Substitutions in a minibinder designed against a cupin

The target is a cupin from Pseudomonadota, possibly one domain of the full protein.

Target sequence: MNIKFDFIEINNPYKLLYSMLPNQGCLEFQRDSPFKEHKWHTHSNDETLLILEGEMEVYYEEGSKICSAGDIIYLPSMKKHGSKALSNGAVYAIATEFIDFNV

Starting binder sequence: MPGTVIRIRQRGNETIVTIYVRDDSSSDEDLERLLEEILRRFMSSGERLRDIRLRIVINRRSQ

Folding the sequences together gives this model.
């Protein structure tokens, strides 16, 4: 499985983030300062990132994408990737599973 | 909030806040309210020059 990108309009961010909340487990929120880089790495679990504010370049073996508010990134387990916040920094949420926001 | 523990750790320019939510009796409404308050403060802080990692660790036993 490869990295996939999607988009959702953020009209009510609390409702979206509540849908990312597991019954058991962890939901993370990160604020990366301008140009903060999370260099090439992998995770043992699938992840969903939802960008809330700012801009972040997500890079992977097949390419890269600059993501901003409303962008969704599906990161399969063990897929190499990295990220770098741009000049405005970035704020995003991370779920430890793939989240279907359209249900 | 019953069953909530907060730990804060500083590492250089990064602040790591871990919120442990263990809930035997809290409603979904209580959890939603907690999440909204945490996120409102997080999103409105204006401290864009700091790296912040907020971890919300949930263990709900009332299934």
């Amino acid at each position: 499985m490869n990295i996939k990108f999607d988009f959702i309009e953020i009209n009510n961010p609390y409702k979206l983030l509540y849908s990312m909340l597991p019954n058991q487990g962890c939901l993370e929120f990160q604020r990366d300062s301008p140009f903060k880089e999370h260099k090439w790495h992998t995770h043992s679990n699938d992840e969903t990132l939802l960008i809330l504010e700012g801009e972040m370049e997500v890079y992977y073996e097949e390419g890269s994408k600059i993501c901003s508010a409303g962008d969704i990134i599906y990161l399969p387990s063990m897929k190499k990737h990295g990220s770098k916040a741009l000049s405005n920094g970035a704020v995003y949420a991370i779920a430890t599973e793939f989240i279907d926001f359209n249900v | 909030m019953p069953g909530t523990v907060i730990r804060i750790r500083q590492r250089g320019n990064e602040t790591i806040v871990t919120i442990y939510v263990r809930d035997d009796s809290s409603s979904d409404e209580d959890l939603e309210r907690l999440l909204e308050e945490i996120l409102r403060r997080f999103m409105s802080s204006g401290e864009r020059l700091r790296d912040i990692r907020l971890r919300i660790v949930i263990n709900r036993r009332s299934q």

All complexes described here are modeled, and the binding outcomes drawn from them are predictions rather than measurements.

The first mutant, L35Y, is predicted to be neutral. In the binder's helix, Leu35 rests against target Leu17, Tyr18 and Phe29. Tyrosine keeps these partners, reaches target Leu21 and Leu27, and hydrogen-bonds to the backbone of Leu17. The site evidently has room for a ring, but the cost of burying a hydroxyl among hydrophobic residues may offset the added contact. The starting design remains the incumbent, the best design so far and the basis for the next mutant.

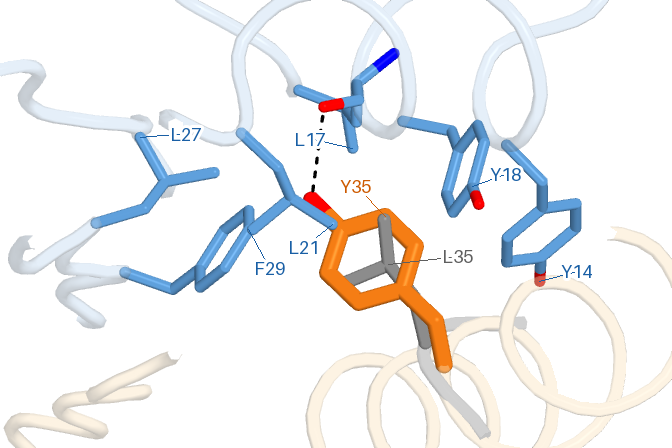
L35Y with target Tyr14, Leu17, Tyr18, Leu21, Leu27 and Phe29; in the close-ups, the old side chain is gray, the new one orange and the target's residues blue. Only one of the repeated predictions is pictured each time, with dashes for its possible hydrogen bonds; some don't hold up in repeat predictions, and the text doesn't count them.

D51A is predicted to destabilize the complex. Asp51, in the binder's third strand, forms a salt bridge with target Lys36 and hydrogen-bonds to both the side chain and backbone of target Ser33. Alanine can do none of this and only grazes target Arg31. These polar bonds appear to be worth more than relief from the nearby negative charge of target Asp32, and Asp51 stays.

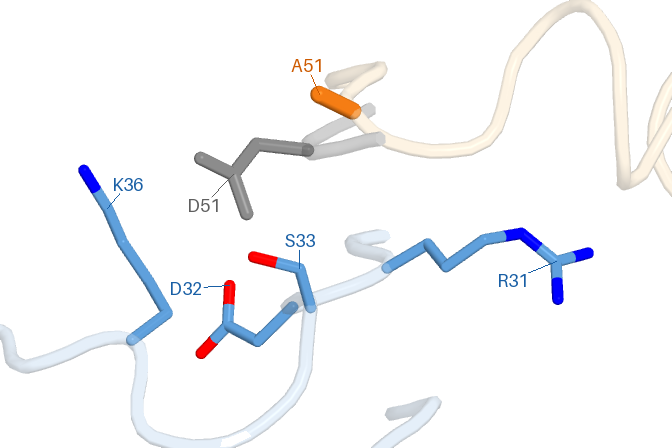
D51A beside target Arg31, Asp32, Ser33 and Lys36.

Proline at the same position, D51P, is also predicted to be deleterious. The bonds to target Ser33 and Lys36 again disappear, and a new salt bridge between binder Arg53 and target Glu28 does not rescue the mutant. Since alanine fares poorly too, the missing carboxylate is a simpler explanation than proline's rigid backbone.

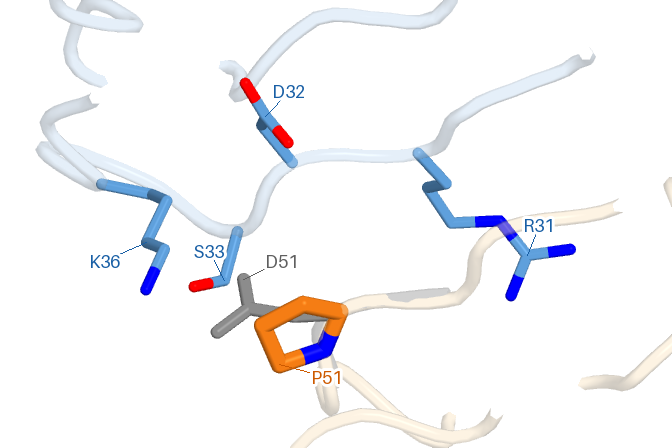
D51P beside target Arg31, Asp32, Ser33 and Lys36.

The double mutant D51L/L54Y is predicted to be harmful. It removes the same carboxylate and enlarges binder Leu54, a strand residue that lies against target Phe29 and pairs with its backbone. The model cannot place this mutant reliably, so its contacts are unknown. Losing Asp51 could be explanation enough, but the tyrosine's share cannot be separated, and neither substitution is kept.

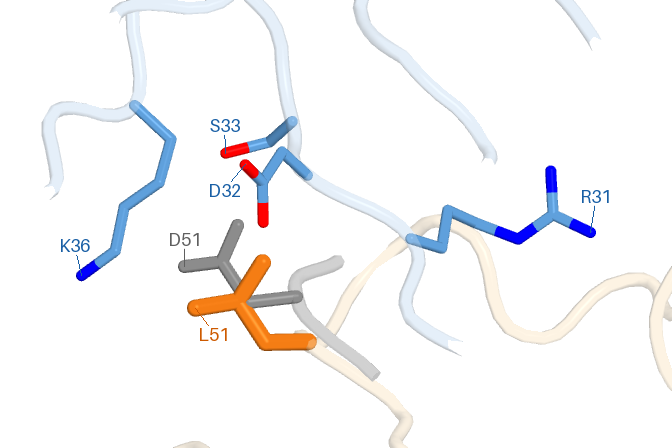
The D51L substitution with target Arg31, Asp32, Ser33 and Lys36.

For L49Q, the predicted effect is neutral. Leu49, in the binder loop leading into the third strand, leans on target Pro34, whereas glutamine only brushes Pro34 and Ser33. This hydrophobic contact seems to contribute little, and the incumbent is unchanged.

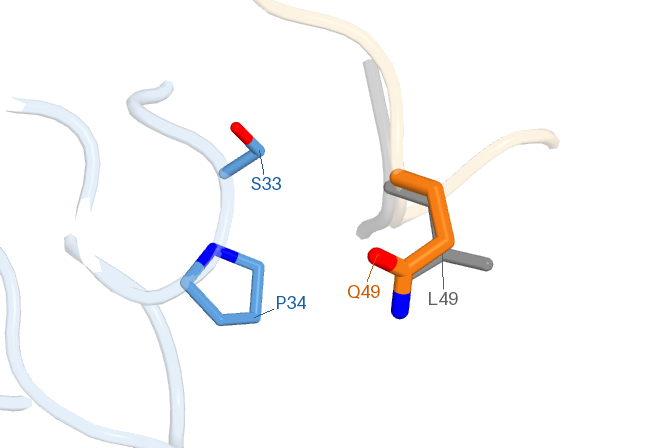
L49Q near target Ser33 and Pro34.

I56P is predicted to be strongly deleterious. Binder Ile56 touches target Phe29 with its side chain and hydrogen-bonds to target Leu27 through its backbone, as part of a pairing between strands of the two proteins. No dependable binding position emerges for the mutant. Proline lacks an amide hydrogen and fits poorly within a sheet, so it probably breaks the pairing.

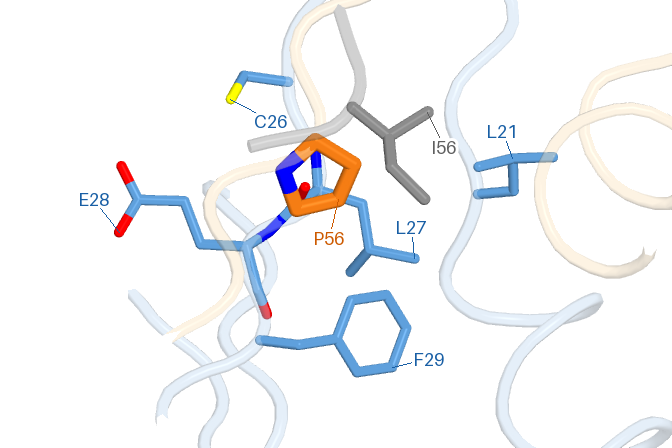
I56P, laid onto the earlier design's pose, with target Leu21, Cys26, Leu27, Glu28 and Phe29.

At the next position along the strand, V57W is predicted to stabilize the complex. Binder Val57 scarcely reaches target Gly25 and Cys26, while tryptophan lies against both. Glycine has no side chain and cysteine only a small one, which plausibly leaves space for a broad ring to cover the target's strand. Binder Arg53 also gains a salt bridge to target Glu28. This mutant becomes the incumbent.

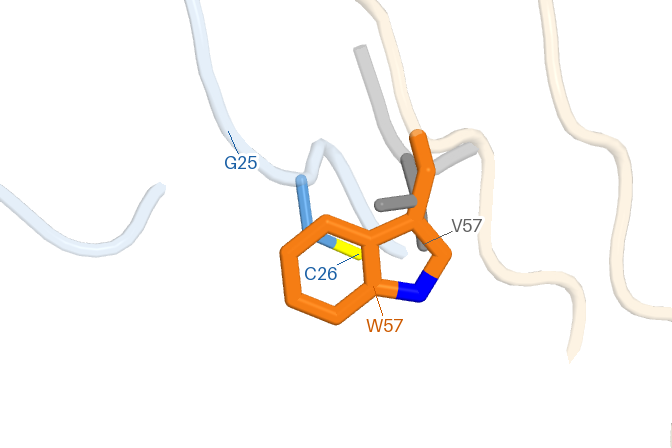
V57W with target Gly25 and Cys26.

D28S is predicted to be harmless. In the incumbent, Asp28 of the binder's helix touches target Tyr18 and hydrogen-bonds to it, and the shorter serine all but loses contact. That bond thus appears dispensable, perhaps because water can replace it. With nothing gained, Asp28 is retained.

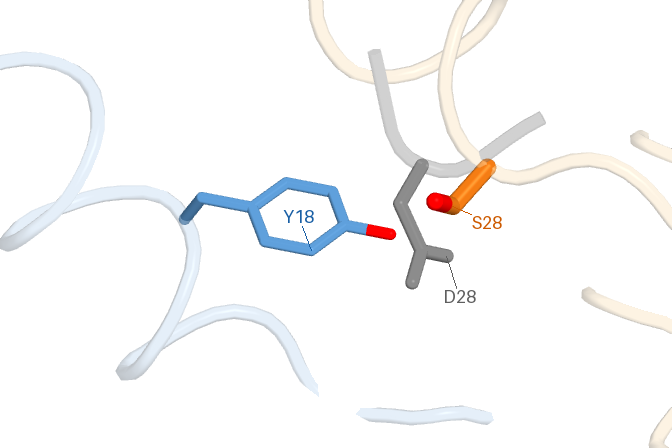
D28S beside target Tyr18.

The prediction for L54F is that it destabilizes the complex. Like leucine, phenylalanine at this binder position contacts target Phe29 and maintains the backbone pairing with it. Elsewhere the interface shifts: binder Ile38 and Leu39 gain contacts with target Phe29 and Pro13, respectively, while binder Arg53 and Arg55 ease away from target Glu28 and Cys26. The larger ring may crowd the interface, although the contacts do not establish this. Leu54 stays.

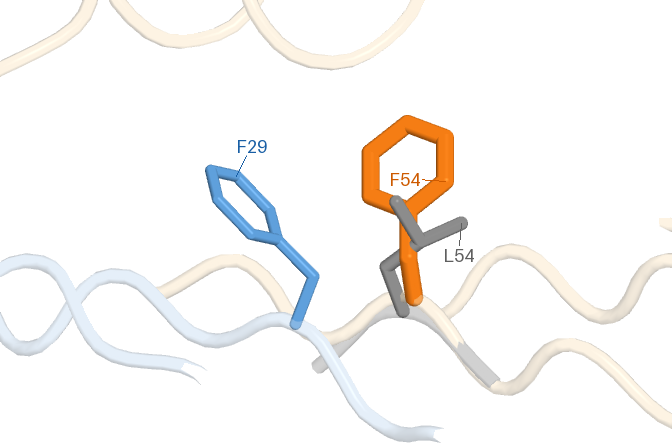
L54F with target Phe29.

R50Q is predicted to make no real difference. Both arginine and glutamine in this binder loop make only glancing contact with target Arg31 and Ser33, so there is little to gain or lose. The incumbent stands.

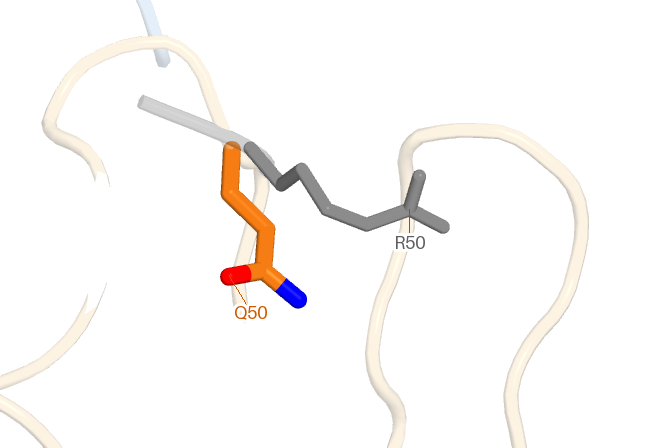
R50Q, with no target residue close enough to be drawn.

Together, M43L/R55E are predicted to be beneficial. In the incumbent's helix, Met43 only skims target Phe29, Arg31 and Val91, whereas leucine settles against Phe29 and gains a hydrogen bond involving the backbone at Arg31. On the binder's strand, Glu55 keeps the contact that Arg55 made with target Cys26 but trades a salt bridge to target Glu28 for an opposition of like charges. The helix change looks the more favorable chemically, yet neither is tested alone, so the credit belongs to the pair. Both join Trp57 in the new incumbent.

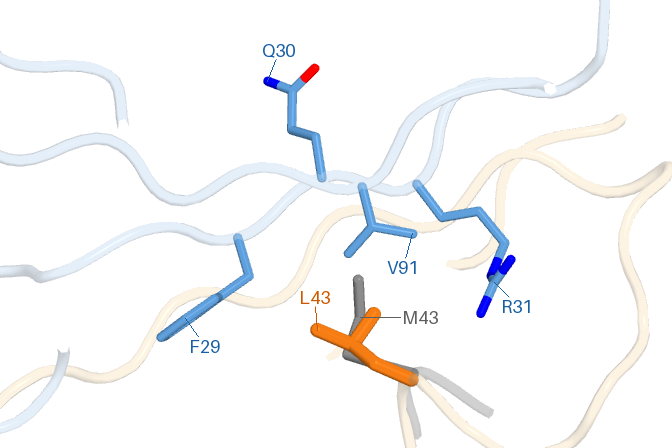
M43L with target Phe29, Gln30, Arg31 and Val91.

L35R is predicted to be severely harmful. Binder Leu35 now sits among target Leu17, Tyr18 and Leu21, and with arginine in its place the model finds no convincing arrangement of the complex. Burying a charge in this hydrophobic patch is the likely cause. Bulk alone seems less likely, given that tyrosine is tolerated.

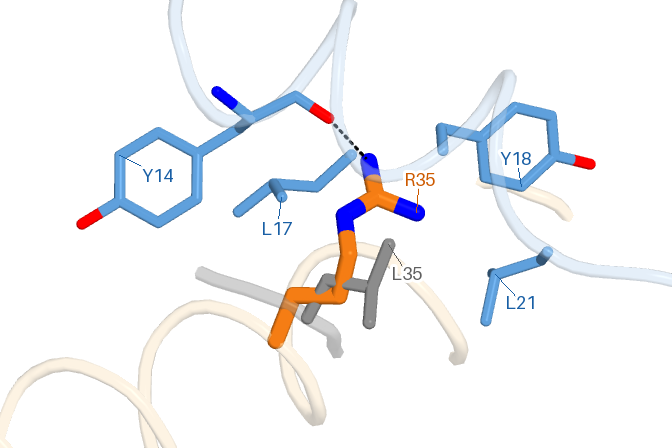
L35R with target Tyr14, Leu17, Tyr18 and Leu21.

The reversion W57V is predicted to be deleterious. Valine on the binder's strand still touches target Cys26 but no longer covers Gly25. This supports the value of the large ring even with Leu43 and Glu55 present, and Trp57 is kept.

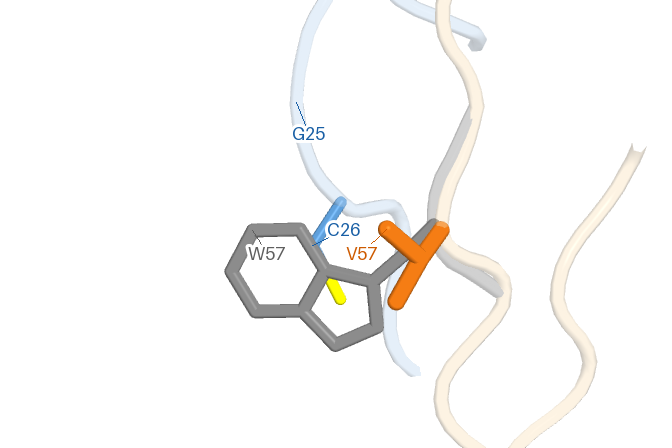
W57V with target Gly25 and Cys26.

With L35F, the change is predicted to be helpful. Phenylalanine preserves the leucine's contacts with target Leu17, Tyr18 and Leu21 and extends to target Leu27 and Phe29. Nearby, binder Glu32 gains a salt bridge to target Lys15, although binder Leu43 loses its contact with Phe29. The ring reaches the same residues as tyrosine does without a hydroxyl to bury, which may explain their different outcomes, though the two are tested in different backgrounds. Phe35 enters the incumbent.

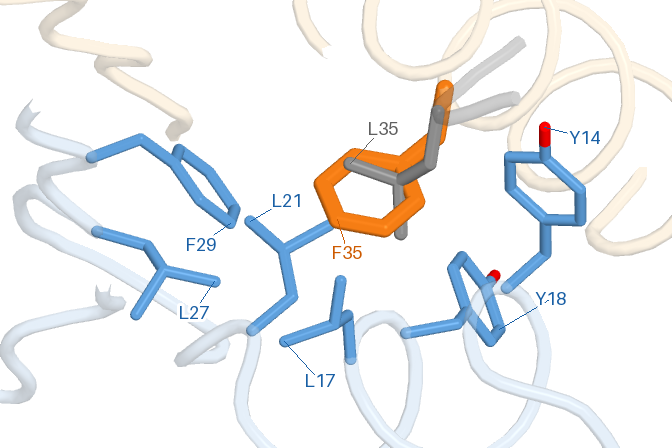
L35F with target Tyr14, Leu17, Tyr18, Leu21, Leu27 and Phe29.

The paired helix substitutions D28E/E32R are predicted to be neutral. Binder Glu28 keeps a side-chain hydrogen bond to target Tyr18, and binder Arg32 still lies against that ring but forfeits the salt bridge to target Lys15. Unless the two changes cancel, that bridge matters little. Neither is carried forward.

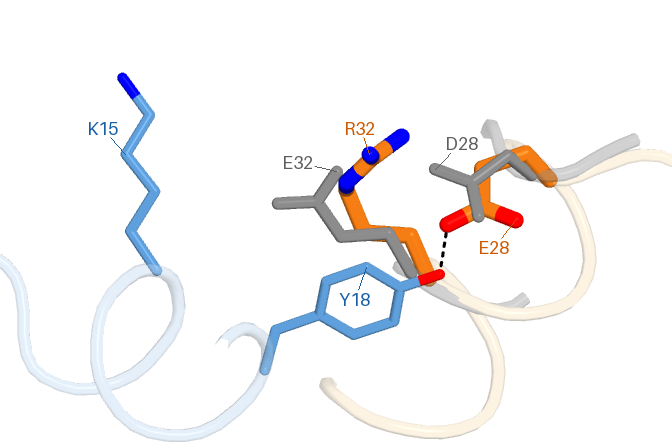
D28E/E32R with target Lys15 and Tyr18.

I52T/I58V is predicted to destabilize the complex. On the binder's strand, threonine keeps the backbone pairing with target Arg31 and adds a hydrogen bond to target Gln30, but loses the isoleucine's nonpolar contact with Arg31. In the loop beyond the strand, valine holds on to target Leu21 and Gly25 but falls short of Pro22. Binder Phe42 also loses side-chain contact with target Arg31 and Val91. Reduced hydrophobic contact at either position could be responsible, and both isoleucines stay.

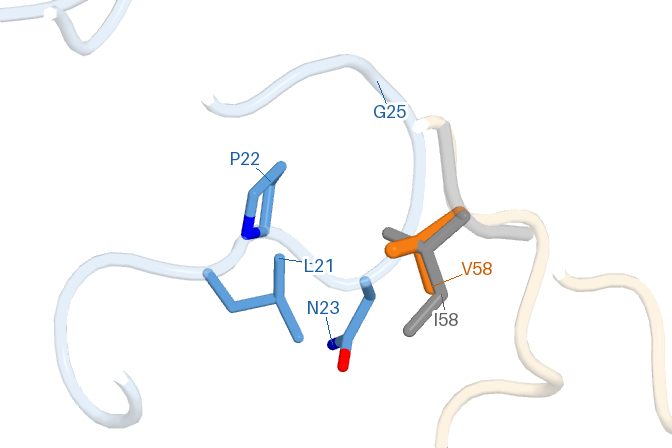
The I58V substitution with target Leu21, Pro22, Asn23 and Gly25.

A harmful effect is likewise predicted for E32R/I52T. Binder Arg32 again lacks the bridge to target Lys15, binder Thr52 again exchanges nonpolar contact with target Arg31 for a bond to Gln30, and binder Phe42 loses touch with target Val91. Because I52T appears in two deleterious pairs and E32R also appears in a neutral one, threonine is the likelier cause, though it is never tested alone. The incumbent is retained.

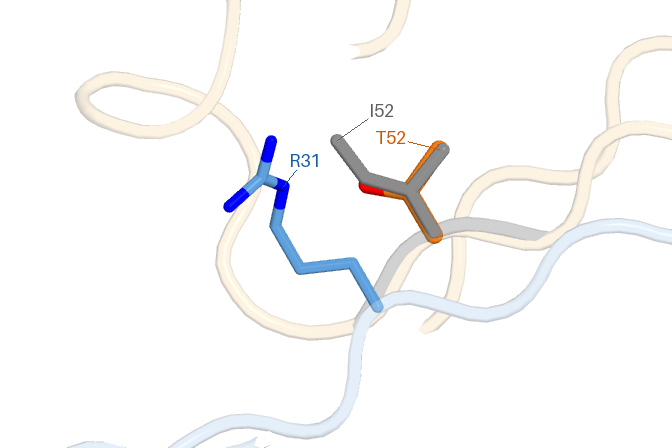
The I52T substitution beside target Arg31.

N59R is predicted to be harmless. Asn59, in the binder's terminal loop, touches and hydrogen-bonds to target Gln24, while arginine merely skirts Gln24 and Asn23. This peripheral bond seems expendable, but the substitution offers no advantage and is not adopted.

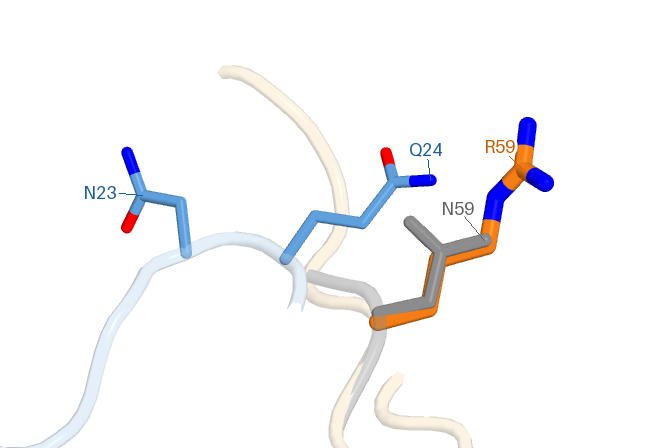
N59R near target Asn23 and Gln24.

The best design overall therefore carries L35F/M43L/R55E/V57W, and its modeled complex is confidently placed and predicted to be far more favorable than that of the starting design.

Final binder sequence: MPGTVIRIRQRGNETIVTIYVRDDSSSDEDLERLFEEILRRFLSSGERLRDIRLEIWINRRSQ

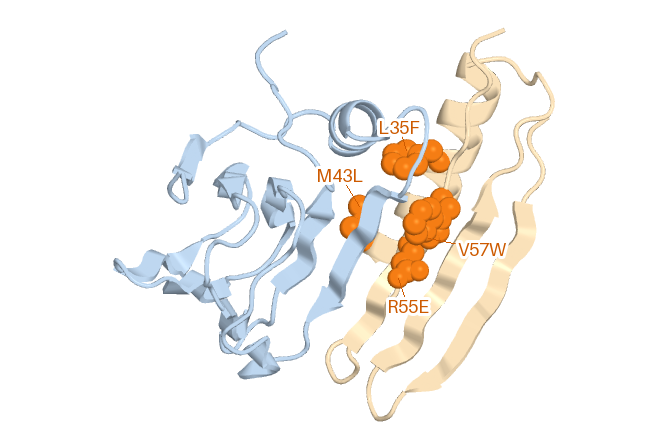
The whole final complex, with the target in pale blue, the binder in pale orange and the side chains that differ from the start as orange spheres.

Against this target, the predictions favor a binder that pairs a strand with the target's backbone from Gly25 to Arg31 and lays a helix over the adjoining hydrophobic surface. Binder positions 52, 54, 56 and 58 carry the pairing and are best left as isoleucine, leucine, isoleucine and isoleucine, with no proline at 56 and no added bulk at 54. Position 57 favors tryptophan over target Gly25 and Cys26, and position 51 favors aspartate facing target Ser33 and Lys36, where no uncharged replacement tried does as well.

In the binder's helix, position 35 favors a nonpolar aromatic ring among target Leu17, Tyr18, Leu21, Leu27 and Phe29, and arginine there is to be avoided. Binder Leu39 and Phe42 extend this hydrophobic face but are never varied, while Leu43 and Glu55 are supported only as a pair. Binder positions 28, 49, 50 and 59, and probably 32, tolerate the polar replacements tried. The predicted interface thus depends mainly on intact strand pairing, well-fitted hydrophobic side chains and the aspartate at 51.